The surface covered by the nanobody lay on a bacterial cytoplasmic protein, where two helical stretches and a loop presented nonpolar side chains alongside several charged ones.

Target: MEKKVALFAFNGDPMCFVHVLLNALDMQTRGYNVKLVIEGSATRLIKTLAEPGAMFGELYQKVKQAGLIDAVCQACSAKMGTLQDAEAQGLPLNREMSGHPSMGHYRDEGYEIITF

Starting nanobody: QVQLQESGGGLVQAGGSLRLSCAASGRTSGIFETAWFRQTPGKEREFVAAIYSLGGITLYADSVKGRLTISRGNAKNTVSLQMNVLKPDDTAVYYCAAVAAEDGEFIRYWGQGTQVTVSS

In silico complex, binder last:
Amino acid sequence: MEKKVALFAFNGDPMCFVHVLLNALDMQTRGYNVKLVIEGSATRLIKTLAEPGAMFGELYQKVKQAGLIDAVCQACSAKMGTLQDAEAQGLPLNREMSGHPSMGHYRDEGYEIITF
Amino acid sequence: QVQLQESGGGLVQAGGSLRLSCAASGRTSGIFETAWFRQTPGKEREFVAAIYSLGGITLYADSVKGRLTISRGNAKNTVSLQMNVLKPDDTAVYYCAAVAAEDGEFIRYWGQGTQVTVSS
């Protein structure tokens, strides 16, 4: 039976966010169907992690290249000033639930929700 | 504070192998990422490989994938970079870098560098 996890990263502390990135890659190598959802103040990090020479920038790029980022909160990105950064990176902006990604949508599709 | 010392650099003919080592000392318990970068004169420092404390995950630059292997060394607080099938283009100063979690922040530390020269 395929294990399906949606990792919701709300926390903009890089120490927390880097653990989410590492777990997403680890779970993928274990055969999980993994979706990463970037929310809250974590949406700030899409700008800083994409900067040349950024600490953990290579890790962030590998997660993007693996296709693991399924949604970025549009409302939160706008509030954090990173909406244009998300667009420039081709990230999947989501406003499904009053400008935010919906946990209920992932549950309806059989994903276990893990929040950070 | 973390201090890093690279070793294992030197001169090698194309097609040969070298093993670089990075020894960490000081407050090493918080090391989260150890990475190798390289730099040729007049160019920007280039990422080569990284290894993470969580899960032993490794990352590689596309230019070195399949030829270089980062791993934990046998000695405590060491990380190794095995370099195989070396090409003249691999000639550079190789730097070890570590990111440590200290009091809720990530701090990056750099070694002094070790020269790798690959002759044709």
């Amino acid at each position: 039976m395929e294990k399906k996890v949606a990792l919701f990263a709300f926390n903009g502390d890089p120490m927390c966010f880097v653990h989410v990135l590492l777990n997403a890659l680890d779970m993928q190598t274990r055969g999980y169907n993994v979706k990463l959802v970037i929310e809250g103040s974590a949406t700030r990090l899409i700008k800083t992690l994409a900067e040349p020479g950024a600490m953990f920038g290579e890790l962030y790029q590998k997660v993007k290249q693996a296709g693991l980022i399924d949604a970025v909160c549009q409302a939160c990105s706008a509030k954090m000033g990173t909406l244009q950064d998300a667009e420039a990176q081709g990230l999947p902006l989501n406003r499904e639930m009053s400008g935010h990604p919906s946990m209920g949508h992932y549950r309806d599709e059989g994903y276990e929700i893990i929040t950070f | 504070q973390v201090q890093l010392q690279e070793s294992g650099g030197g001169l090698v003919q194309a097609g040969g192998s070298l093993r670089l080592s990075c020894a960490a000392s000081g407050r090493t318990s918080g090391i989260f990422e150890t990475a190798w970068f390289r730099q040729t004169p007049g160019k920007e420092r280039e990422f080569v490989a990284a290894i993470y404390s969580l899960g032993g995950i490794t990352l590689y630059a596309d230019s070195v994938k399949g030829r270089l292997t980062i791993s934990r060394g046998n000695a405590k607080n060491t990380v190794s970079l095995q370099m195989n099938v070396l090409k003249p283009d691999d000639t550079a100063v190789y730097y070890c870098a570590a990111v440590a979690a200290e009091d809720g922040e990530f701090i990056r530390y750099w070694g002094q560098g070790t020269q790798v020269t690959v002759s044709s």

Numbering ran sequentially along each chain rather than by an antibody scheme. All structures and binding changes were computed predictions, not measurements. Each mutant was built on and compared with the baseline, the best design up to that point. Mutated positions always belonged to the binder.

## Mutant 1: positions 32 and 99

F to Y at position 32, in CDR1, accompanied V to L at position 99, in CDR3. The phenylalanine had touched target V18, H19, L22 and F56, and the valine target M55 and F56. The predicted hold was looser than the baseline's. Y32 hydrogen-bonded to target H19 but left L22 and F56, while L99 kept the valine's partners. Either mutation could have been responsible.

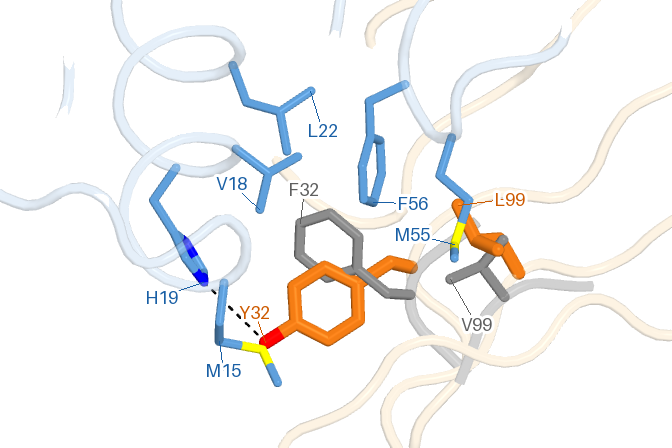
F to Y at position 32 and V to L at position 99 near target H19, L22, M55 and F56, with old side chains gray, new ones orange and target residues blue. Each close-up shows one of several predicted models, with close polar atoms joined by dashes; the text counts only contacts that most of the models share.

## Mutant 2: position 54

L to Y at position 54 replaced a CDR2 leucine resting against target L22. Computed affinity was essentially unchanged. Tyrosine met the same residue, so its ring apparently added nothing.

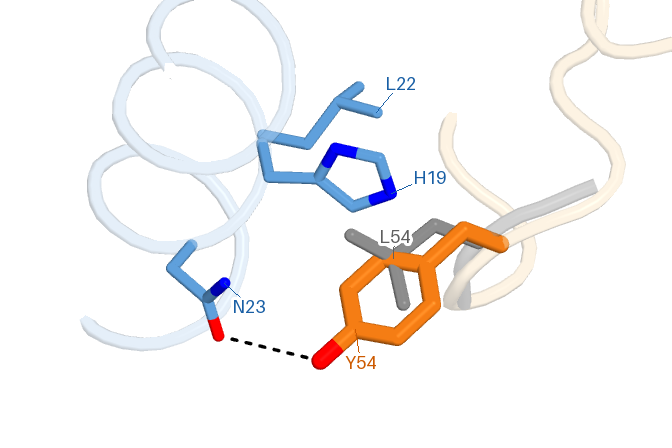
L to Y at position 54, near target H19, L22 and N23.

## Mutant 3: positions 52 and 106

Y to L at position 52 and F to A at position 106 removed a CDR2 ring touching target L22, F56 and L59 and a CDR3 ring touching target M15, M55 and F56. Predicted binding was probably far weaker. No reliable complex emerged, plausibly because so much nonpolar surface had gone.

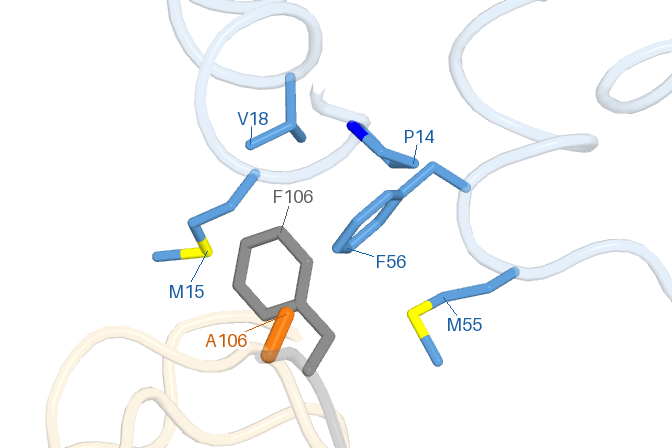
F to A at position 106, near target M15, M55 and F56.

## Mutant 4: position 32

F to I at position 32 removed the ring lying against target V18, H19, L22 and F56. The binder was predicted to hold about as tightly as the baseline. Isoleucine retained only L22 and F56, but binder F106 reached target V18, perhaps compensating.

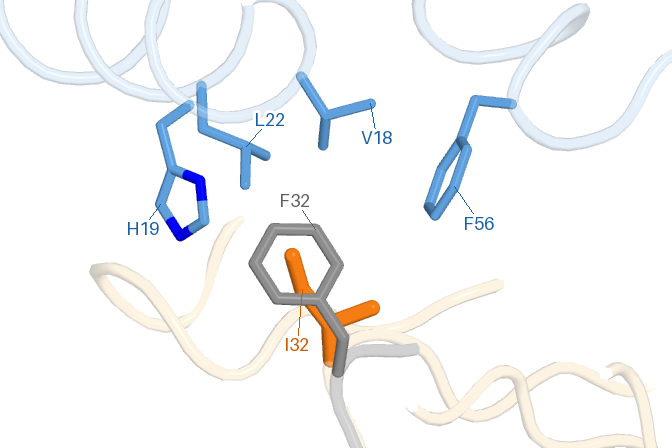
F to I at position 32, near target V18, H19, L22 and F56.

## Mutant 5: position 34

T to V at position 34 altered a CDR1 residue with no lasting target contact. Modelled affinity stayed level. Valine also stood clear, so exchanging a hydroxyl for a methyl apparently mattered little.

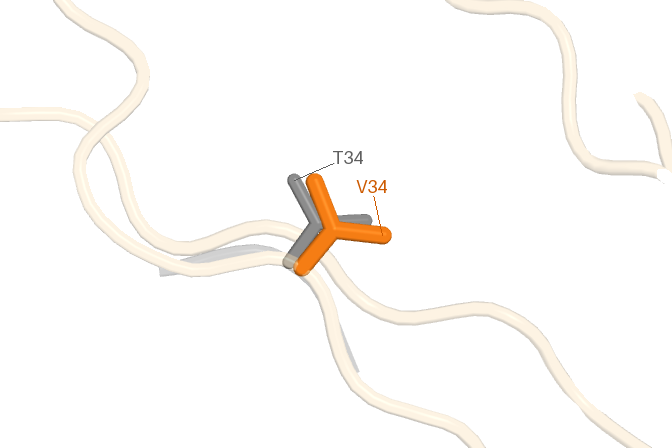
T to V at position 34, with no target residue near enough to draw.

## Mutant 6: positions 52 and 54

Y to H at position 52 came with L to A at position 54. Both old residues had touched target L22, and the tyrosine also target F56 and L59. Modelled binding was probably looser. Histidine missed target L59, alanine made no consistent contact, and binder I57 left target D26. Reduced nonpolar coverage was a likely cause, though neither mutation was isolated.

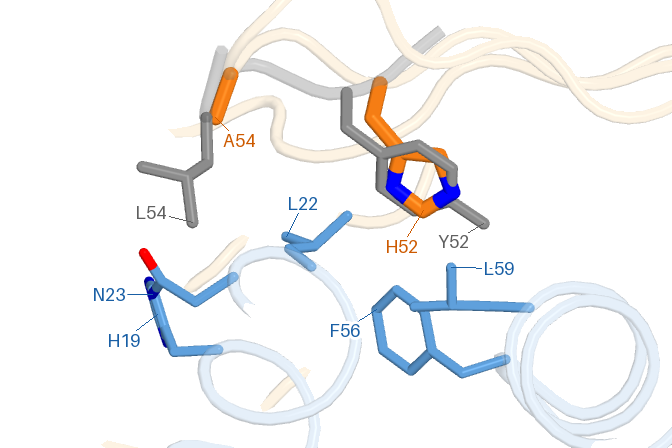
Y to H at position 52 and L to A at position 54, near target L22, F56 and L59.

## Mutant 7: position 33

E to Q at position 33 neutralized a CDR1 side chain lying against target F56. The expected grip roughly matched the baseline's. Glutamine kept that contact, suggesting that the charge was dispensable.

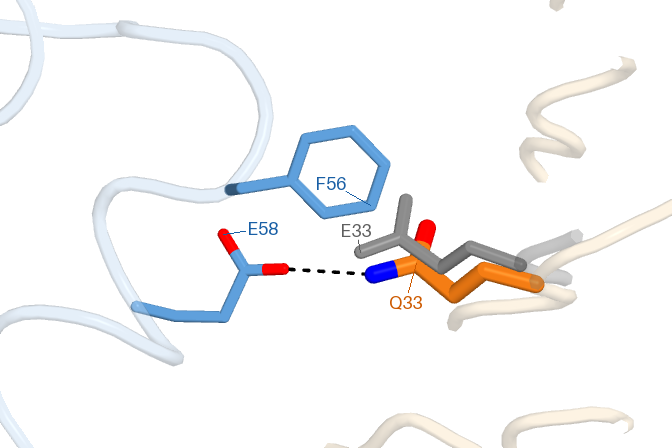
E to Q at position 33, near target F56 and E58.

## Mutant 8: position 106

F to H at position 106 changed the ring touching target M15, M55 and F56. The result was a computed loss in affinity. Histidine kept those partners, although binder A101 left target M15 and binder I57 left target D26. A smaller, more polar ring presumably suited this greasy surface less well.

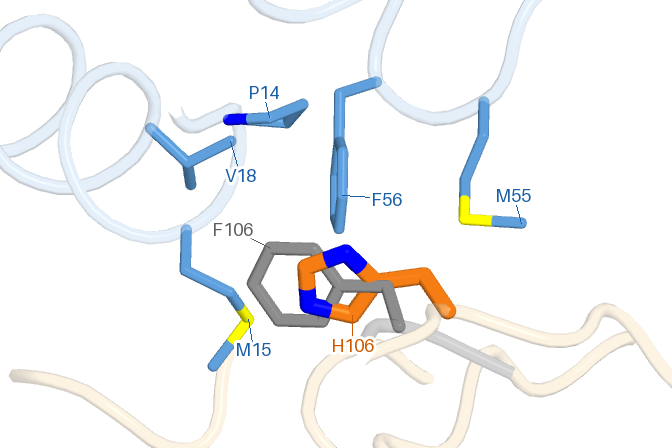
F to H at position 106, near target M15, M55 and F56.

## Mutant 9: positions 32 and 107

F to W at position 32 was paired with I to R at position 107, in CDR3. The phenylalanine had touched target V18, H19, L22 and F56, whereas the isoleucine had no regular partner. Predicted binding was probably tighter, and this mutant became the baseline.

Tryptophan exchanged target L22 for M15, arginine grazed target M55, and binder R108 gained a hydrogen bond to the backbone of target G53. The broad indole may have covered the helix better, but the two mutations' contributions could not be separated.

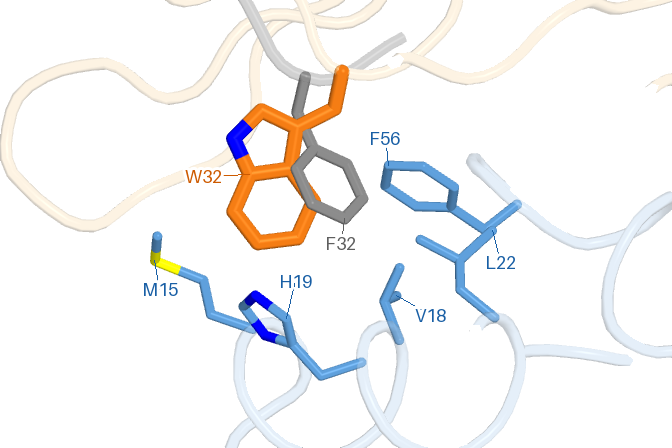
F to W at position 32, near target M15, V18, H19 and F56.

## Mutant 10: positions 59 and 106

L to D at position 59, in CDR2, accompanied F to V at position 106. The leucine had touched target E58, L59 and K62, and the phenylalanine target P14, M15, M55 and F56. The binder was predicted to hold far more loosely, and no dependable arrangement was found. A negative charge beside target E58, the missing ring, or both could have been responsible.

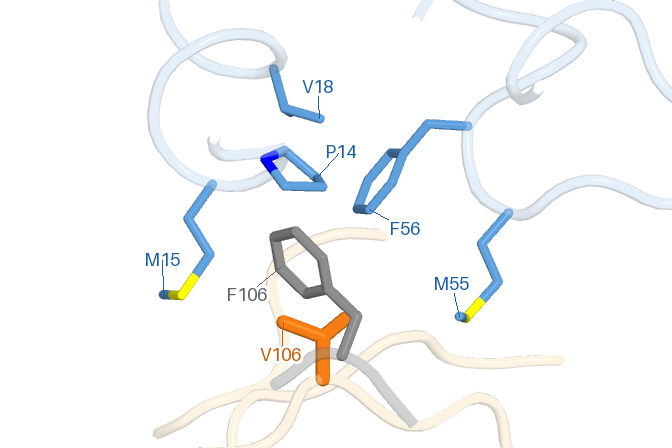
F to V at position 106, overlaid on the earlier design's pose near target P14, M15, M55 and F56.

## Mutant 11: position 99

V to L at position 99, now alone, lengthened the side chain against target M55 and F56. Computed affinity fell. Leucine kept both contacts, but binder F106 lost target M55, suggesting crowding that might also have affected mutant 1.

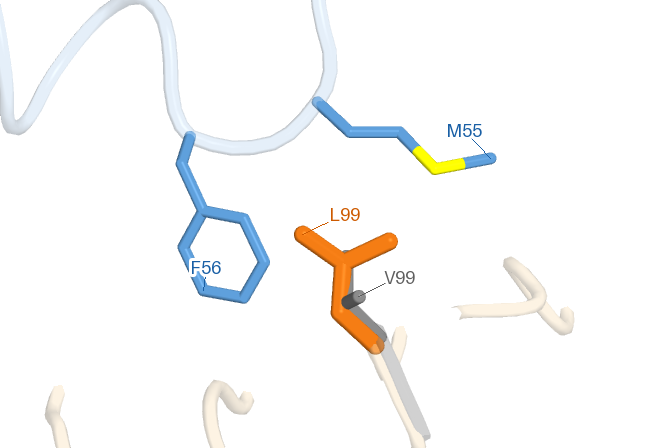
V to L at position 99, near target M55 and F56.

## Mutant 12: position 99

V to F at position 99 put a ring where valine met target M55 and F56. Modelled binding was probably much weaker. No credible complex formed, consistent with too little room against the target's loop.

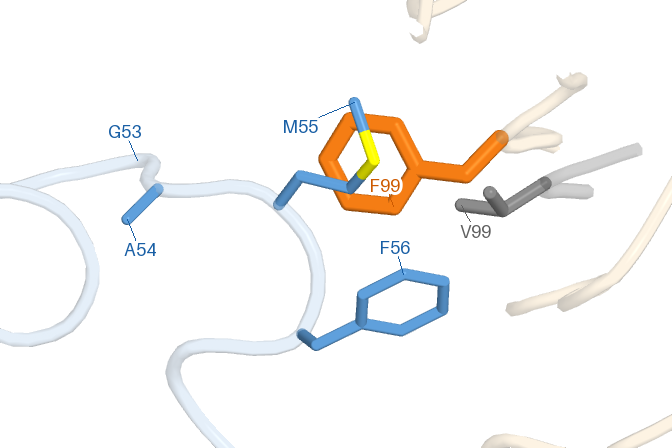
V to F at position 99, near target A54, M55 and F56.

## Mutant 13: position 107

R to Q at position 107 uncharged a residue that only brushed target M55. The predicted hold was about as tight as before. Glutamine brushed it too, implying that mutant 9's gain did not depend on arginine's charge.

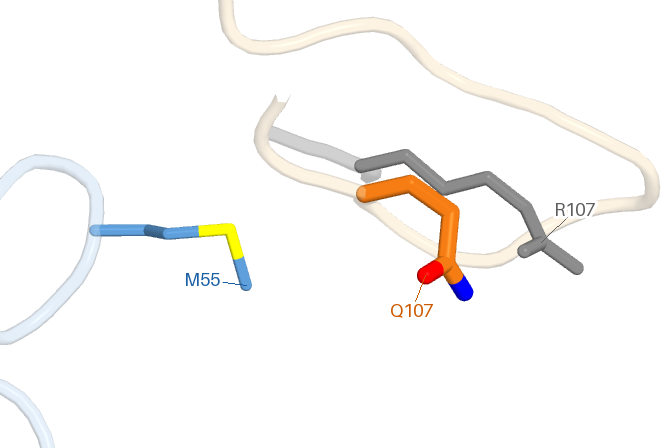
R to Q at position 107, near target M55.

## Mutant 14: position 108

R to L at position 108 replaced the CDR3 arginine that touched target M55 and hydrogen-bonded to the target's G53 backbone. Modelled affinity dropped. Leucine still met M55 but had no side-chain donor, so the missing bond was the likely cause.

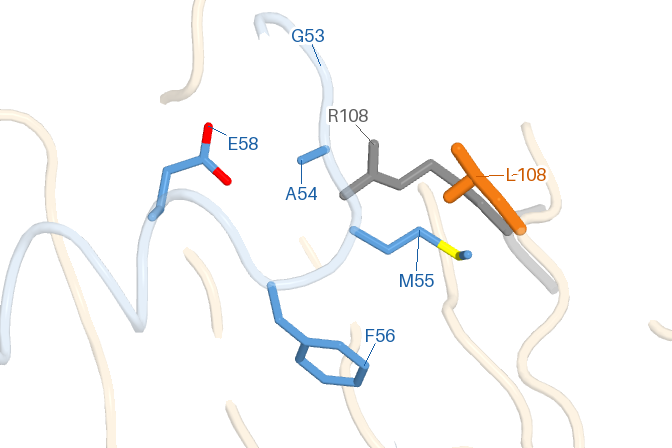
R to L at position 108, near target G53 and M55.

## Mutant 15: positions 52 and 101

Y to Q at position 52 came with A to V at position 101, in CDR3. The tyrosine had covered target L22, F56 and L59, while the alanine skimmed target M15. Predicted binding was probably looser. Glutamine retained only L22, although valine settled against M15 and binder T58 gained a backbone hydrogen bond to target K62. Losing the ring may have outweighed those additions, but neither mutation was tested alone.

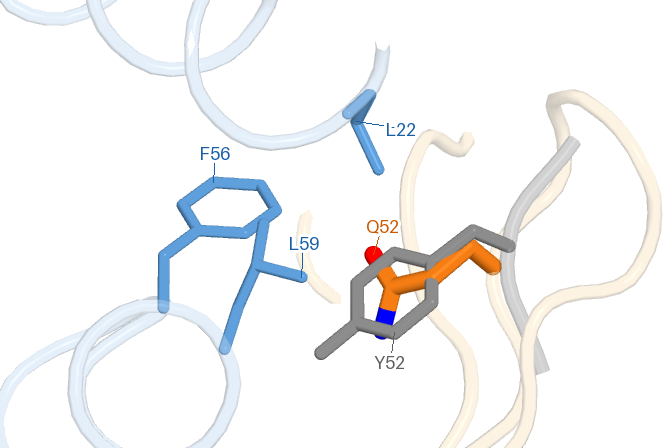
Y to Q at position 52, near target L22, F56 and L59.

## Mutant 16: position 52

Y to L at position 52, by itself, removed the ring spanning target L22, F56 and L59. The expected grip was looser than the baseline's. Both the new leucine and binder L54 lost touch with target L22. Nonpolar character apparently did not suffice without tyrosine's reach.

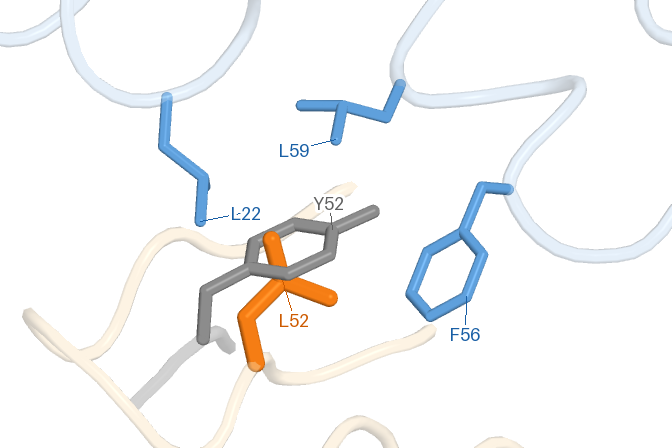
Y to L at position 52, near target L22, F56 and L59.

## Mutant 17: position 59

L to N at position 59 placed an amide where leucine had touched target E58, L59 and K62. This brought a computed gain in affinity and became the baseline. Asparagine hydrogen-bonded to the target's E58 backbone and stayed against K62, which also bonded to the backbone of binder T58. A neutral hydrogen-bonding group seemed to suit this charged edge, offering a donor that mutant 10's aspartate lacked.

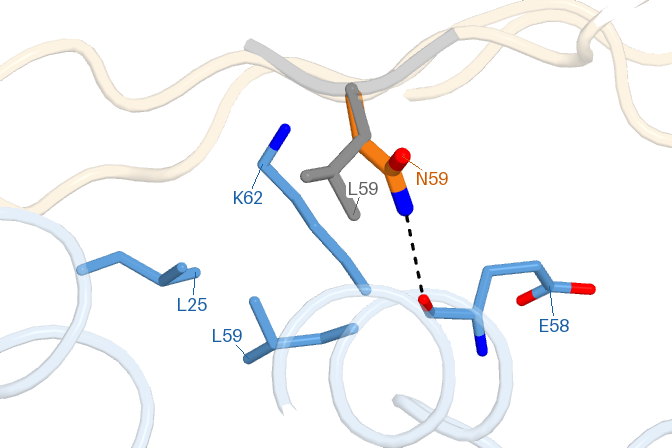
L to N at position 59, near target E58, L59 and K62.

## Mutant 18: position 58

T to N at position 58 altered the CDR2 residue whose backbone bonded to target K62. Predicted binding was probably indistinguishable from the baseline's. Asparagine only grazed K62, so that bond may have contributed little.

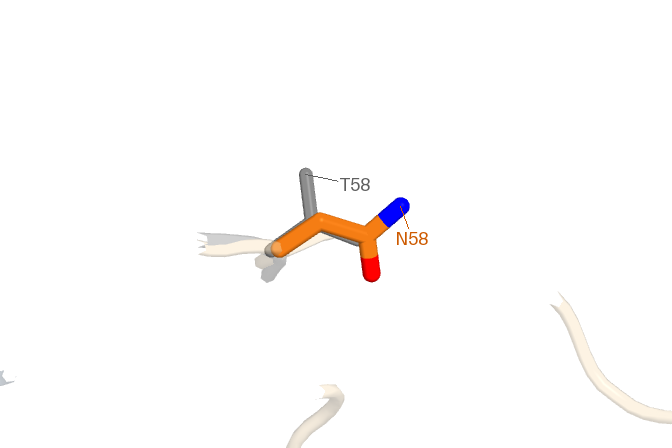
T to N at position 58, with no target residue near enough to draw.

## Mutant 19: position 99

V to Y at position 99 introduced a phenol where valine touched target M55 and F56. The binder was predicted to hold far more loosely. As with phenylalanine, no trustworthy complex emerged, again suggesting a cramped site.

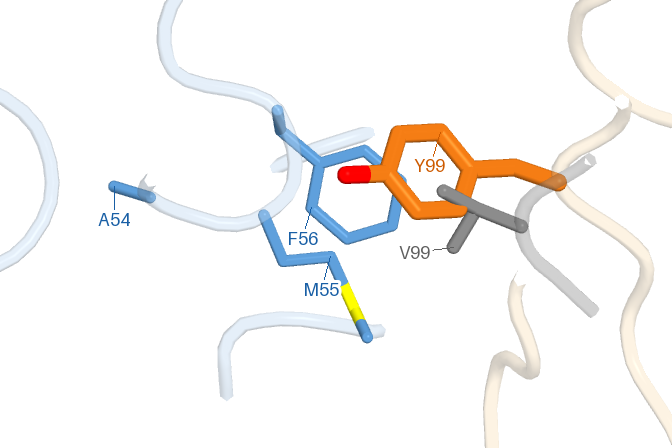
V to Y at position 99, near target A54, M55 and F56.

## The final design and the target's preferences

Mutant 17 was the best overall, carrying F to W at position 32, L to N at position 59 and I to R at position 107. Its interface was modelled with confidence, and its predicted binding far surpassed the starting nanobody's.

Final nanobody: QVQLQESGGGLVQAGGSLRLSCAASGRTSGIWETAWFRQTPGKEREFVAAIYSLGGITNYADSVKGRLTISRGNAKNTVSLQMNVLKPDDTAVYYCAAVAAEDGEFRRYWGQGTQVTVSS

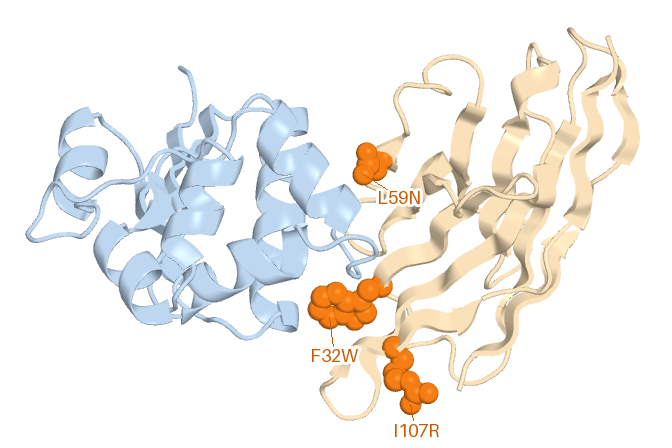
The final complex, with the target pale blue, the binder pale orange and side chains differing from the start as orange spheres.

The predictions favored aromatic cover for the nonpolar patch formed by target M15, V18, L22, M55 and F56. Binder Y52 and F106 supplied it, joined by W32, although tryptophan's benefit was never isolated. Beside them, position 99 called for a compact valine. At the margins, the preference was for side chains able to hydrogen-bond to the target's backbone: binder N59 to E58 and binder R108 to G53. Positions 33, 34, 54, 58 and 107 tolerated the single substitutions tried.

The changes to avoid were extra bulk at position 99, smaller or more polar replacements for the rings at 52 and 106, loss of the donor at 108 and, less certainly, a negative charge at 59.